# Mutational analysis of a minibinder against a DUF3368 domain-containing protein

## The target site and the starting design

Tryptophan W146 was the most distinctive residue of the site: a broad aromatic surface on a target helix, with a second tryptophan, W95, close by. Both belonged to the target, a bacterial DUF3368 domain-containing protein, whose sequence here may be a single domain. Around them lay nonpolar residues (L112, A113, V116, I153), the polar Y98 and N110, and charged groups at the edges, notably E107, R152, R158 and K160.

Target sequence: MKKGATFDSSFWVHAVYLDLVDFLLSDFELFCARAVEKELGRDNPTSLRLKALLAERGIKQAAPKSEKIRLYGDGERSAINLALERKLLLLIDDWRPYEAAQAAGVEVVNSLAYLVGLYQQKRVTPERALSALVRITRRGTLRPEWIQSAVRIVSAIRRKGEN

The binder was a 90-residue helical minibinder.

Starting design: DKLLEELLKEIEKSSSAREALVAVMKKLQKEVAKGKSKKEMKKILKKVYKKFLKKFPSKEDRKRIILRFLNFGIPMGLADEVEEVIAENE

Modelled complex:
């Protein structure tokens, strides 16, 4: 049985750009908060990908019943509260909401950790992982130092003992 | 020393890998914020990782543990340390 997960809008965009969506569907039962769908907007590739998956019931729509976490934008707030009340894995890339979710007891994973995890499981080649990291670097929405760490792992390039 | 004992006790008392990981990673994040060195963190991570694998040996739990350790290492500047701990215990 697949474990439940939910995501915020920035993670979804990154997952599309990193080519993670099929892996996520294979690994998780995905839930999308209505506020997250609204934040992605209309008629753009990432929102259209999500809408298709919702229509096919590859991803289930949901809404949190309460707001224990009250800060941040509507999408992030909804995703965090949904994950908290349903004990879902929260797929999230923004650092401040990530910290708040973890402090509240939510299991959190970012897109780079997920990609490196696929590499560690030998489910993606180094070439595919590096290609994805180049694409996300050019987008400019993830911290360069996090990307550099991921590049070093997937390329088997390491700094030995502070050389 | 008291930190490591507390973390191992947290893992031992937990009935699921999910609950143990949430509690442990929260405490580890606090220790990085206090300025604990990479060398000290690696020693703790190694012992904690081994305890997780011993208590939660299923394939599903191993995947979860690896993912959560990578998720800790990358943003905390401990990616090399985490990767080495994982590799040493394959």
């Amino acid at each position: 049985m697949k474990k439940g997960a939910t995501f915020d809008s920035s993670f979804w965009v990154h997952a599309v750009y990193l080519d993670l969506v099929d892996f996520l569907l294979s690994d998780f039962e995905l839930f999308c908060a209505r506020a997250v769908e609204k934040e992605l907007g209309r008629d753009n590739p990432t929102s259209l990908r999500l809408k298709a998956l919702l229509a096919e019931r590859g991803i289930k729509q949901a809404a949190p019943k309460s707001e224990k976490i009250r800060l941040y934008g509507d999408g992030e707030r909804s995703a965090i509260n949904l994950a908290l009340e349903r004990k879902l894995l929260l797929l999230i890339d923004d650092w401040r909401p990530y910290e708040a979710a973890q402090a509240a007891g939510v299991e959190v994973v970012n897109s780079l950790a997920y990609l490196v995890g696929l590499y560690q499981q030998k489910r993606v080649t180094p070439e595919r992982a590096l290609s994805a990291l180049v694409r996300i670097t050019r987008r400019g929405t993830l911290r360069p130092e996090w990307i550099q760490s991921a590049v070093r792992i997937v390329s088997a390039i390491r700094r030995k003992g502070e050389n | 020393d008291k930190l490591l004992e507390e973390l191992l006790k947290e893992i031992e008392k937990s009935s699921s890998a999910r609950e143990a990981l949430v509690a442990v990673m929260k405490k580890l994040q606090k220790e990085v914020a206090k300025g604990k060195s990479k060398k000290e963190m690696k020693k703790i991570l190694k012992k904690v990782y081994k305890k997780f694998l011993k208590k939660f040996p299923s394939k599903e739990d191993r995947k979860r543990i690896i993912l959560r350790f990578l998720n800790f290492g990358i943003p905390m500047g401990l990616a090399d340390e985490v990767e080495e701990v994982i590799a040493e215990n394959e």

All structures and binding outcomes reported here were computed; none was measured.

In the starting model, three binder helices met the target. Helix 4 supplied most of the contacts: L67, L70 and I74 faced nonpolar residues, P75 lay against W95 and W146, and N71 hydrogen-bonded to Y98, N110 and the backbone of V108 and N110. R18 and K26 on helix 2 reached E107 and the backbone of A103, while D80 and E83 on helix 5 formed salt bridges with R152 and R158. Each mutant below was compared with the template, the best design up to that point.

## E84Q

The first mutation, E84Q, replaced an acid on binder helix 5 with its neutral amide. The mutant was superior to the starting design by the score and became the template. E84 had only grazed the target's R158, and Q84 made no lasting contact. The neighboring E83 lost its salt bridge with R158, but I66 gained contact with Q120, L70 with I153, and the backbone of I74 a hydrogen bond to S149. These gains may account for the predicted improvement, although the contacts do not show how Q84 would have produced them.

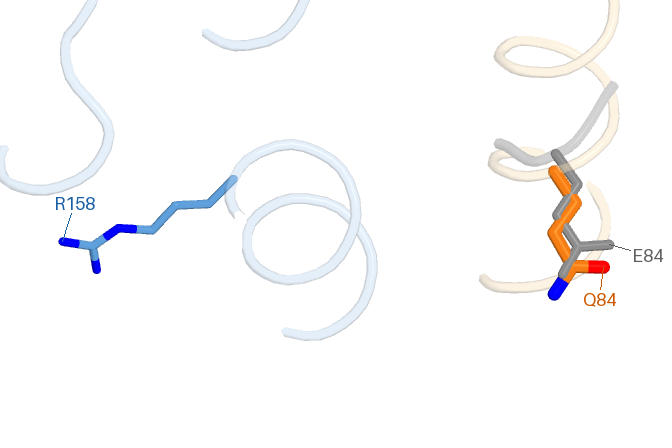
Close-up of E84Q, with the old side chain in gray, the new one in orange and the target's R158 in blue. The close-ups each come from a single predicted structure, whose polar contacts are dashed; the text goes by what most predictions agree on, which may be fewer bonds.

## P75V and E83A

Two mutations were combined: P75V on helix 4 and E83A on helix 5. In silico, the double mutant outperformed the template and replaced it. P75 had touched the target's W95 and W146; V75 touched both and added Y98. E83 had contacted I153 and A156 and paired with K160, whereas A83 kept only I153. Some polar contacts of R68 and N71 also disappeared. A nonpolar valine probably suited the aromatic cluster, but the two mutations were not separated, so neither can be credited alone.

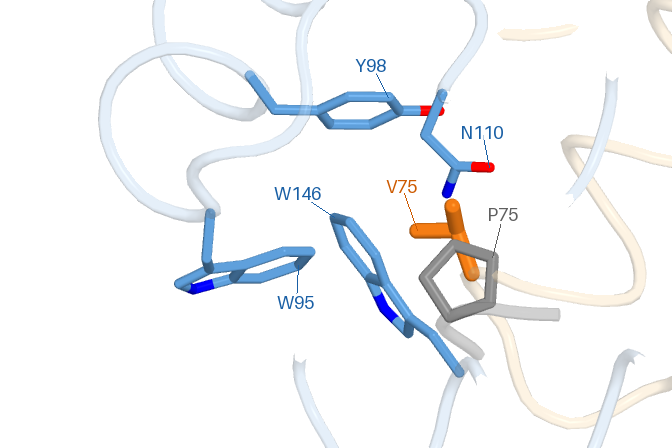
Close-up of P75V beside the target's W95, Y98, N110 and W146.

## E19D

E19D shortened an acidic side chain on helix 2 without altering its charge. The mutant was level with the template by the score, and the template was retained. Neither E19 nor D19 held a steady contact with the target, which probably explains the flat result. R68 regained a hydrogen bond to the backbone of V108, with no visible predicted benefit.

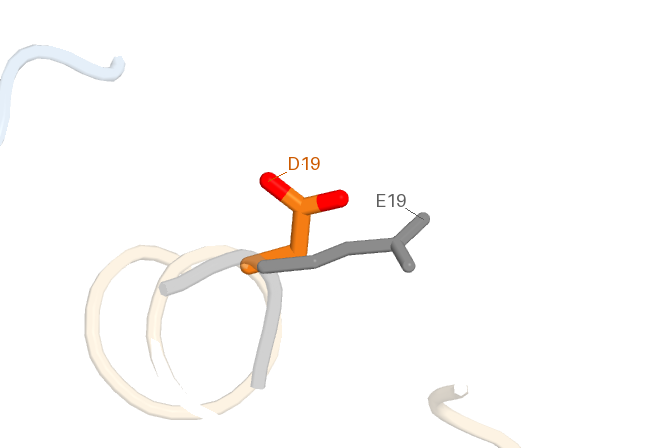
Close-up of E19D, where no target residue is close enough to be drawn.

## K26Q

K26Q exchanged a charged side chain on helix 2 for a neutral polar one. Predicted binding was essentially unchanged, and the template stayed in place. K26 had hydrogen-bonded to the backbone of the target's A103 and lain against that residue; Q26 hydrogen-bonded to the backbone of both Q102 and A103. Either side chain could satisfy this polar stretch, which suggests that the positive charge itself mattered little.

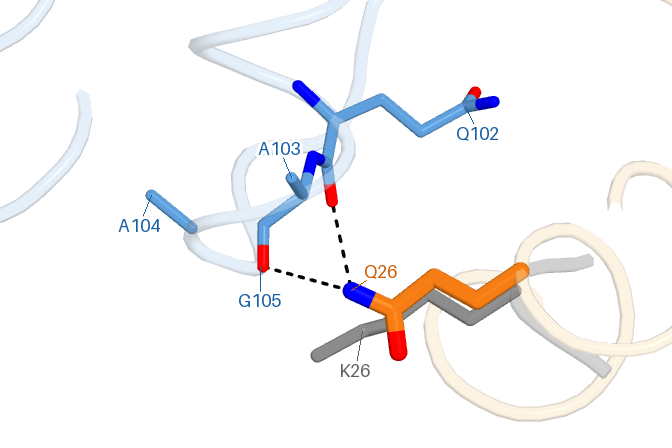
Close-up of K26Q near the target's Q102, A103, A104 and G105.

## L70A and N71Y

Neighboring positions on helix 4 were mutated together, L70A and N71Y. The pair underperformed the template in silico and was not carried forward. L70 had touched the target's V116 and I153; A70 lost I153 but reached A113. N71 had hydrogen-bonded to Y98 and to the backbone of V108 and N110. Y71 touched all three residues, along with V109 and A113, but formed none of those hydrogen bonds. D80 also lost its salt bridge with R152. Lost polar pairing and a smaller nonpolar side chain may both have contributed, in proportions that cannot be assigned.

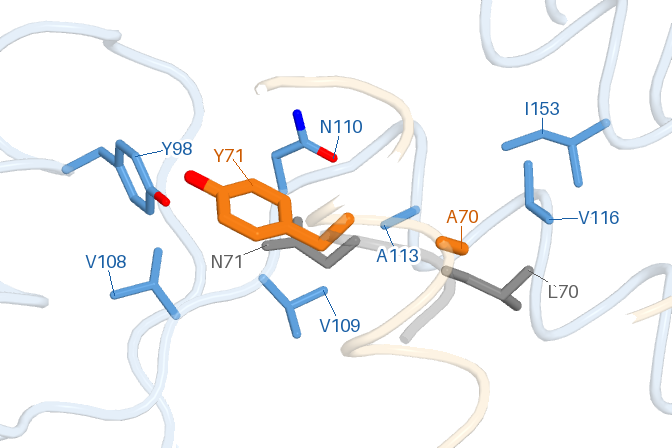
Close-up of L70A and N71Y, with the target's Y98, V108, V109, N110, A113, V116 and I153.

## Q29S, R68L and A87L

Three mutations were introduced at once: Q29S on helix 2, R68L on helix 4 and A87L on helix 5. The triple mutant was superior by the score and became the new template. S29 preserved the hydrogen bond to the target's Q102. R68 had formed a salt bridge with E107; L68 gave that up but touched both E107 and V109. A87 had met only K160, whereas L87 also reached A156 and I157, and its backbone hydrogen-bonded to K160. The added nonpolar contact plausibly helped, though the contribution of each mutation remains unknown.

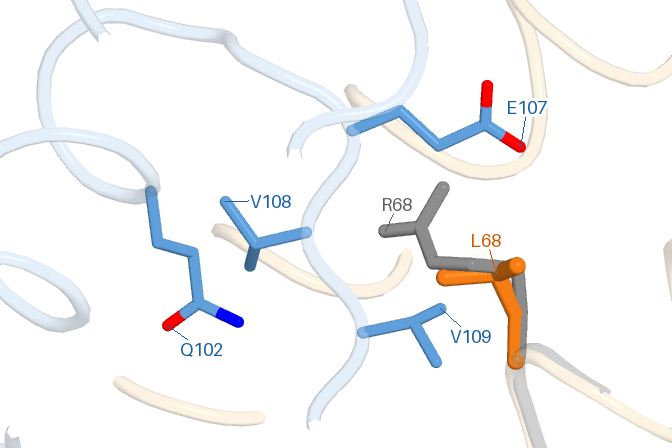
Close-up of R68L near the target's Q102, E107, V108 and V109.

## R18Y and N71V

R18Y on helix 2 was paired with N71V on helix 4. This mutant was far inferior to the template by the score, and the template was kept. R18 had touched only K87, but N71 had hydrogen-bonded to the target's Y98 and to the backbone of V108 and N110. Neither Y18 nor V71 held a steady contact, and L68, V75 and A79 each lost one. Valine's side chain cannot form hydrogen bonds, a likely part of the predicted loss, although R18Y may have added to it.

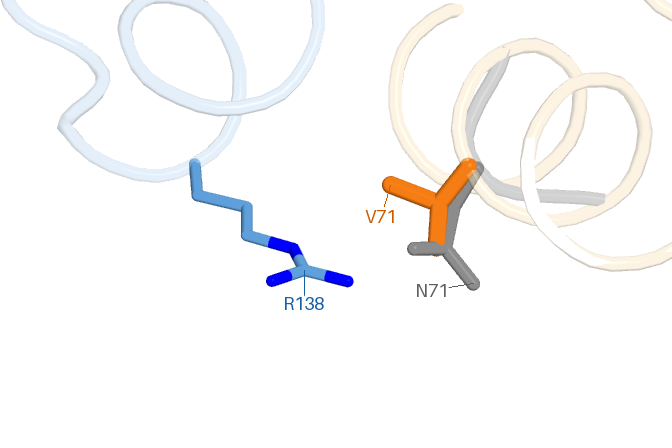
Close-up of N71V, with the old binder laid onto the new pose and the target's R138 drawn.

## K63Q and N71V

N71V was also combined with K63Q, a loss of charge elsewhere on helix 4. Again the mutant fell far below the template in silico, and it was set aside. K63 had only skimmed the target's Q121. The model gave no dependable placement for this mutant, so its new contacts cannot be described. With a different partner mutation in each case, the two results make the loss of asparagine's polar group a reasonable suspect, but N71V was never tested alone.

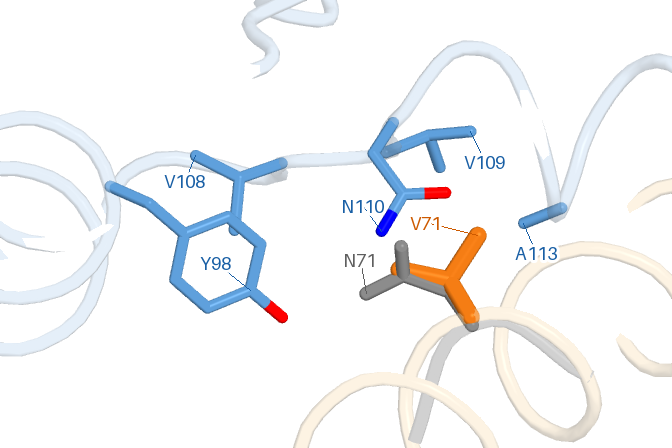
Close-up of N71V, with the mutant laid onto the earlier design's pose and the target's Y98, V108, V109, N110 and A113 drawn.

## I74D

I74D placed an acid in the middle of the helix 4 interface. The single mutant was inferior to the template by the score, so the template remained. I74 had touched the target's L112, A113, W146, S149, A150 and I153. D74 kept only W146 and S149 from that set, while hydrogen-bonding to N110 and the backbone of A150. These polar gains evidently did not offset the predicted cost, probably because a charged side chain suits a largely nonpolar pocket poorly.

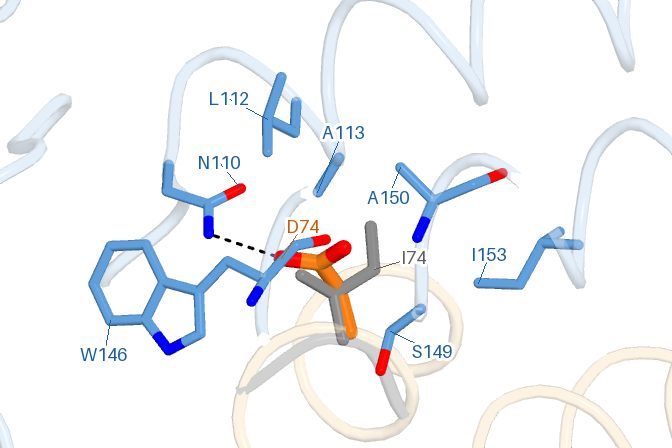
Close-up of I74D, with the target's N110, L112, A113, W146, S149, A150 and I153.

## S16T and R64K

S16T, in a loop, accompanied R64K on helix 4. No meaningful change was predicted, and the template was kept. Residue 16 had no steady contact with the target in either form. R64 had sat against K3, a like charge, and formed a salt bridge with E107; K64 stayed by K3 but lost the salt bridge. R18 moved into contact with E107 as L68 left it. The salt bridge from R64 was therefore probably not essential in the model.

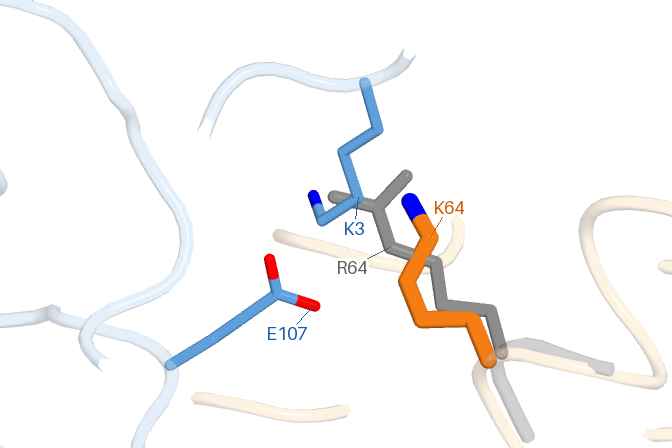
Close-up of R64K near the target's K3 and E107.

## R18S

R18S removed a long, charged side chain from helix 2. The mutant matched the template by the score and did not displace it. R18 had lain against the target's K87, another positive residue, whereas S18 hydrogen-bonded to E107. One modest edge contact replaced another, which fits the lack of predicted change.

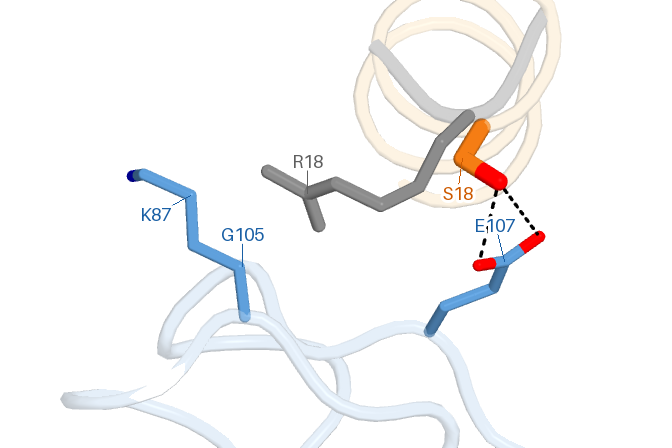
Close-up of R18S near the target's K87, G105 and E107.

## L70P, I74V and V75I

Three helix 4 mutations were combined: L70P, I74V and V75I. The mutant underperformed the template by a wide margin in silico and was dropped. P70 kept V116 but lost I153. V74 touched only A113 and W146 of the six target residues I74 had reached, and I75 kept Y98 and W146 but not W95. L67 also lost V109 and A113, though it gained G117. Reduced nonpolar contact offers a plausible reason, but the combination hides which mutation mattered most.

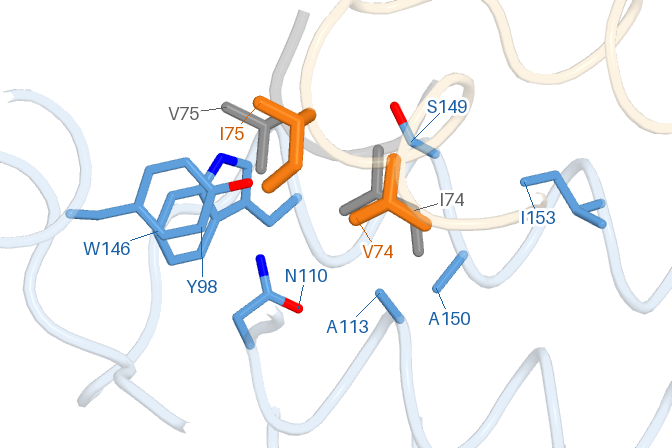
Close-up of I74V and V75I, with the target's Y98, N110, A113, W146, S149, A150 and I153.

## I66T and V75I

V75I was also paired with I66T, again on helix 4. Here the predicted outcome was about equal to the template, which stayed in place. I75 retained all three aromatic neighbors, W95, Y98 and W146, while T66 only brushed Q120, which I66 had contacted more fully. R64 shifted from K3 to L89. Valine and isoleucine are both nonpolar and similar in size, which may explain the tolerance at position 75, unless opposing effects of the two mutations canceled.

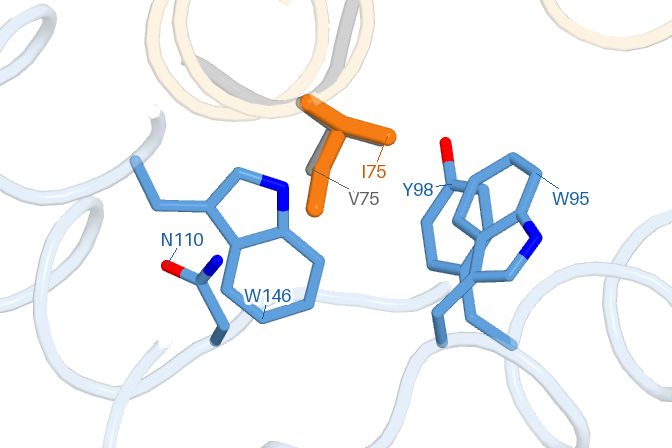
Close-up of V75I beside the target's W95, Y98, N110 and W146.

## S29T and I74D

I74D was tested again, this time with S29T on helix 2. The double mutant was far inferior by the score, and the template was retained. T29 kept the hydrogen bond to the target's Q102 and gained further contact with it. D74 made the same contacts as in the single mutant, so the mismatch between acid and nonpolar pocket probably applied again. The contacts do not explain why the predicted loss was larger than for I74D alone.

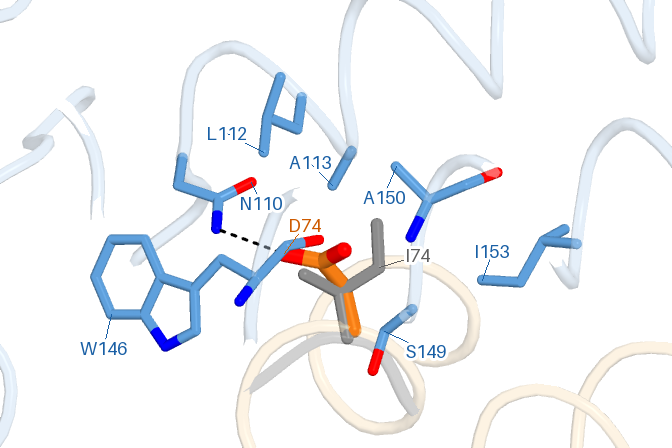
Close-up of I74D in the double mutant, with the target's N110, L112, A113, W146, S149, A150 and I153.

## L70V, N71K and L87N

L70V and N71K on helix 4 were joined by L87N on helix 5. This triple mutant underperformed the template in silico and was not adopted. V70 exchanged I153 for A113 while keeping V116. K71 hydrogen-bonded to the target's Y98, Q102 and the backbone of V108, but no longer to that of N110. N87 hydrogen-bonded to the backbone of A156 and R158, yet its side chain was polar where leucine had been nonpolar. Any of these changes could have contributed.

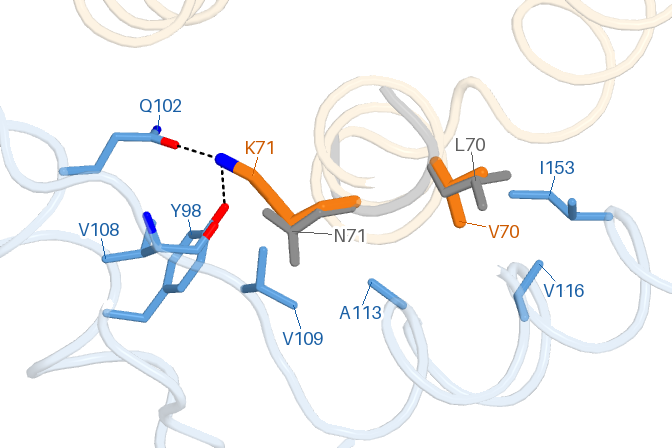
Close-up of L70V and N71K, with the target's Y98, Q102, V108, V109, A113, V116 and I153.

## L67A

L67A trimmed a large nonpolar side chain on helix 4. The mutant was on a par with the template by the score, which was therefore kept. L67 had touched the target's V109, A113 and Y114; A67 only skimmed the first two. L68 lost V109, while R64 gained contact with E107. The contacts alone would have suggested a loss, and they do not explain why none was predicted.

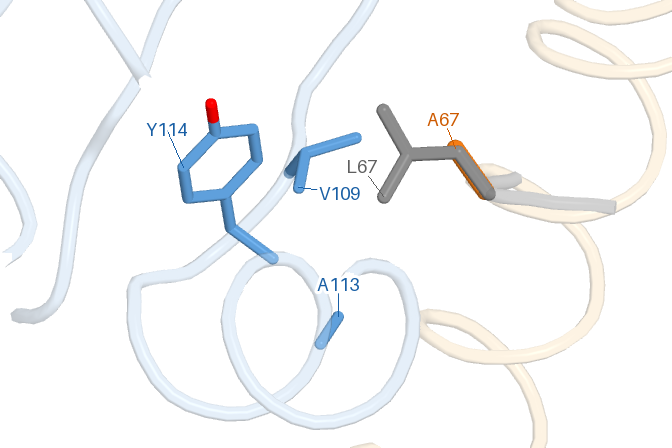
Close-up of L67A near the target's V109, A113 and Y114.

## V22S, L67A and L68K

L67A was then combined with V22S on helix 2 and L68K on helix 4. The result was far inferior to the template by the score, and the mutant was rejected. V22 had touched G105 and E107; S22 kept G105 and hydrogen-bonded to its backbone. L68 had covered E107 and V109, whereas K68 hydrogen-bonded to the backbone of V108, a contact that N71 lost. Since L67A alone had been neutral, the predicted drop probably came from the other two mutations or from the combination, with lost nonpolar contact a possible cause.

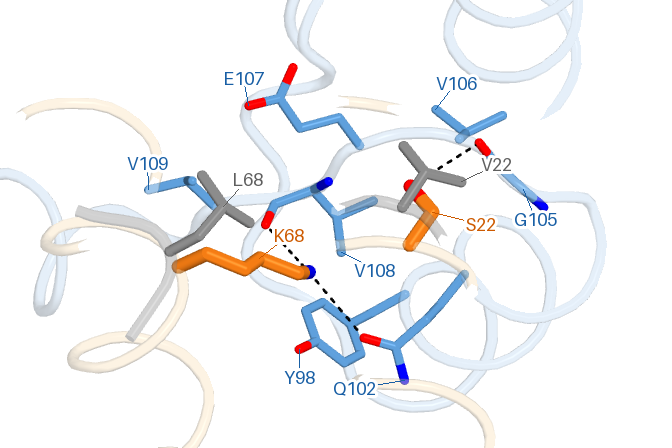
Close-up of V22S and L68K, with the target's Y98, Q102, G105, V106, E107, V108 and V109.

## L68D, L70V and V75P

Three more helix 4 mutations were combined: L68D, L70V and V75P. The mutant fell far short of the template in silico, and the template stood. L68 had touched E107 and V109, L70 had touched V116 and I153, and V75 had met the aromatic cluster. No trustworthy placement emerged, so the new contacts cannot be read. An acid at position 68 would face the target's like-charged E107, one possible reason among three untested alone.

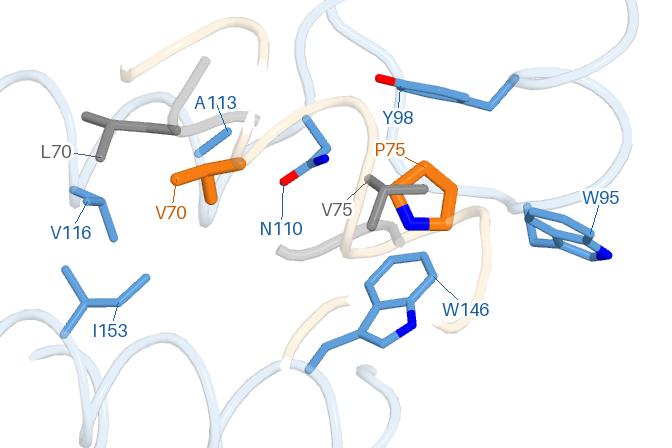
Close-up of L70V and V75P, with the target's W95, Y98, N110, A113, V116, W146 and I153.

## The final design

The best design overall was the Q29S, R68L and A87L mutant, which also carried E84Q, P75V and E83A. It was predicted to be far superior to the starting design.

Final design: DKLLEELLKEIEKSSSAREALVAVMKKLSKEVAKGKSKKEMKKILKKVYKKFLKKFPSKEDRKRIILLFLNFGIVMGLADEVAQVILENE

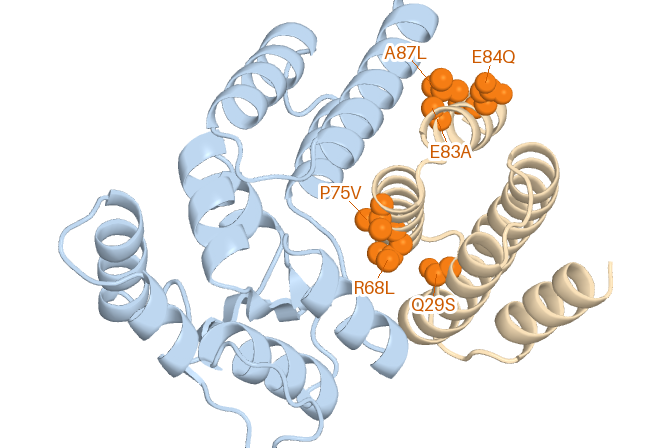
The whole final complex, with the target in pale blue, the binder in pale orange and the side chains that differ from the start as orange spheres.

## What this target wants from a binder

The predictions favored a binder whose helix 4 carried the interface. Position 74 called for a large nonpolar side chain against L112, A113, W146 and I153; an acid there was the clearest thing to avoid, since I74D lowered the score even alone. Position 75 favored a compact nonpolar residue beside W95, Y98 and W146. Valine served well, and isoleucine was tolerated in one combination.

Position 71 appeared to need asparagine, which bonded to Y98 and to the backbone of V108 and N110. Valine, tyrosine and lysine all appeared in inferior mutants, though never alone. Leucine at position 70 carried the same caution: alanine, valine and proline each coincided with a predicted loss, always alongside other mutations. At position 68, leucine was part of an improvement, while lysine and aspartate belonged to much weaker combinations.

Helix 5 seemed to favor nonpolar contact through A83 and L87, and a neutral glutamine at position 84 was superior to glutamate in isolation. The salt bridge from D80 to R152 persisted in the final model, but position 80 was never mutated.

The edges were more forgiving. K26Q, R18S and E19D changed little, as did R64K alongside S16T, so the exact charge at these positions seemed secondary. L67 also tolerated alanine alone. Overall, the predictions favored preserving the nonpolar center and the polar contacts of N71 before refining the charged rim.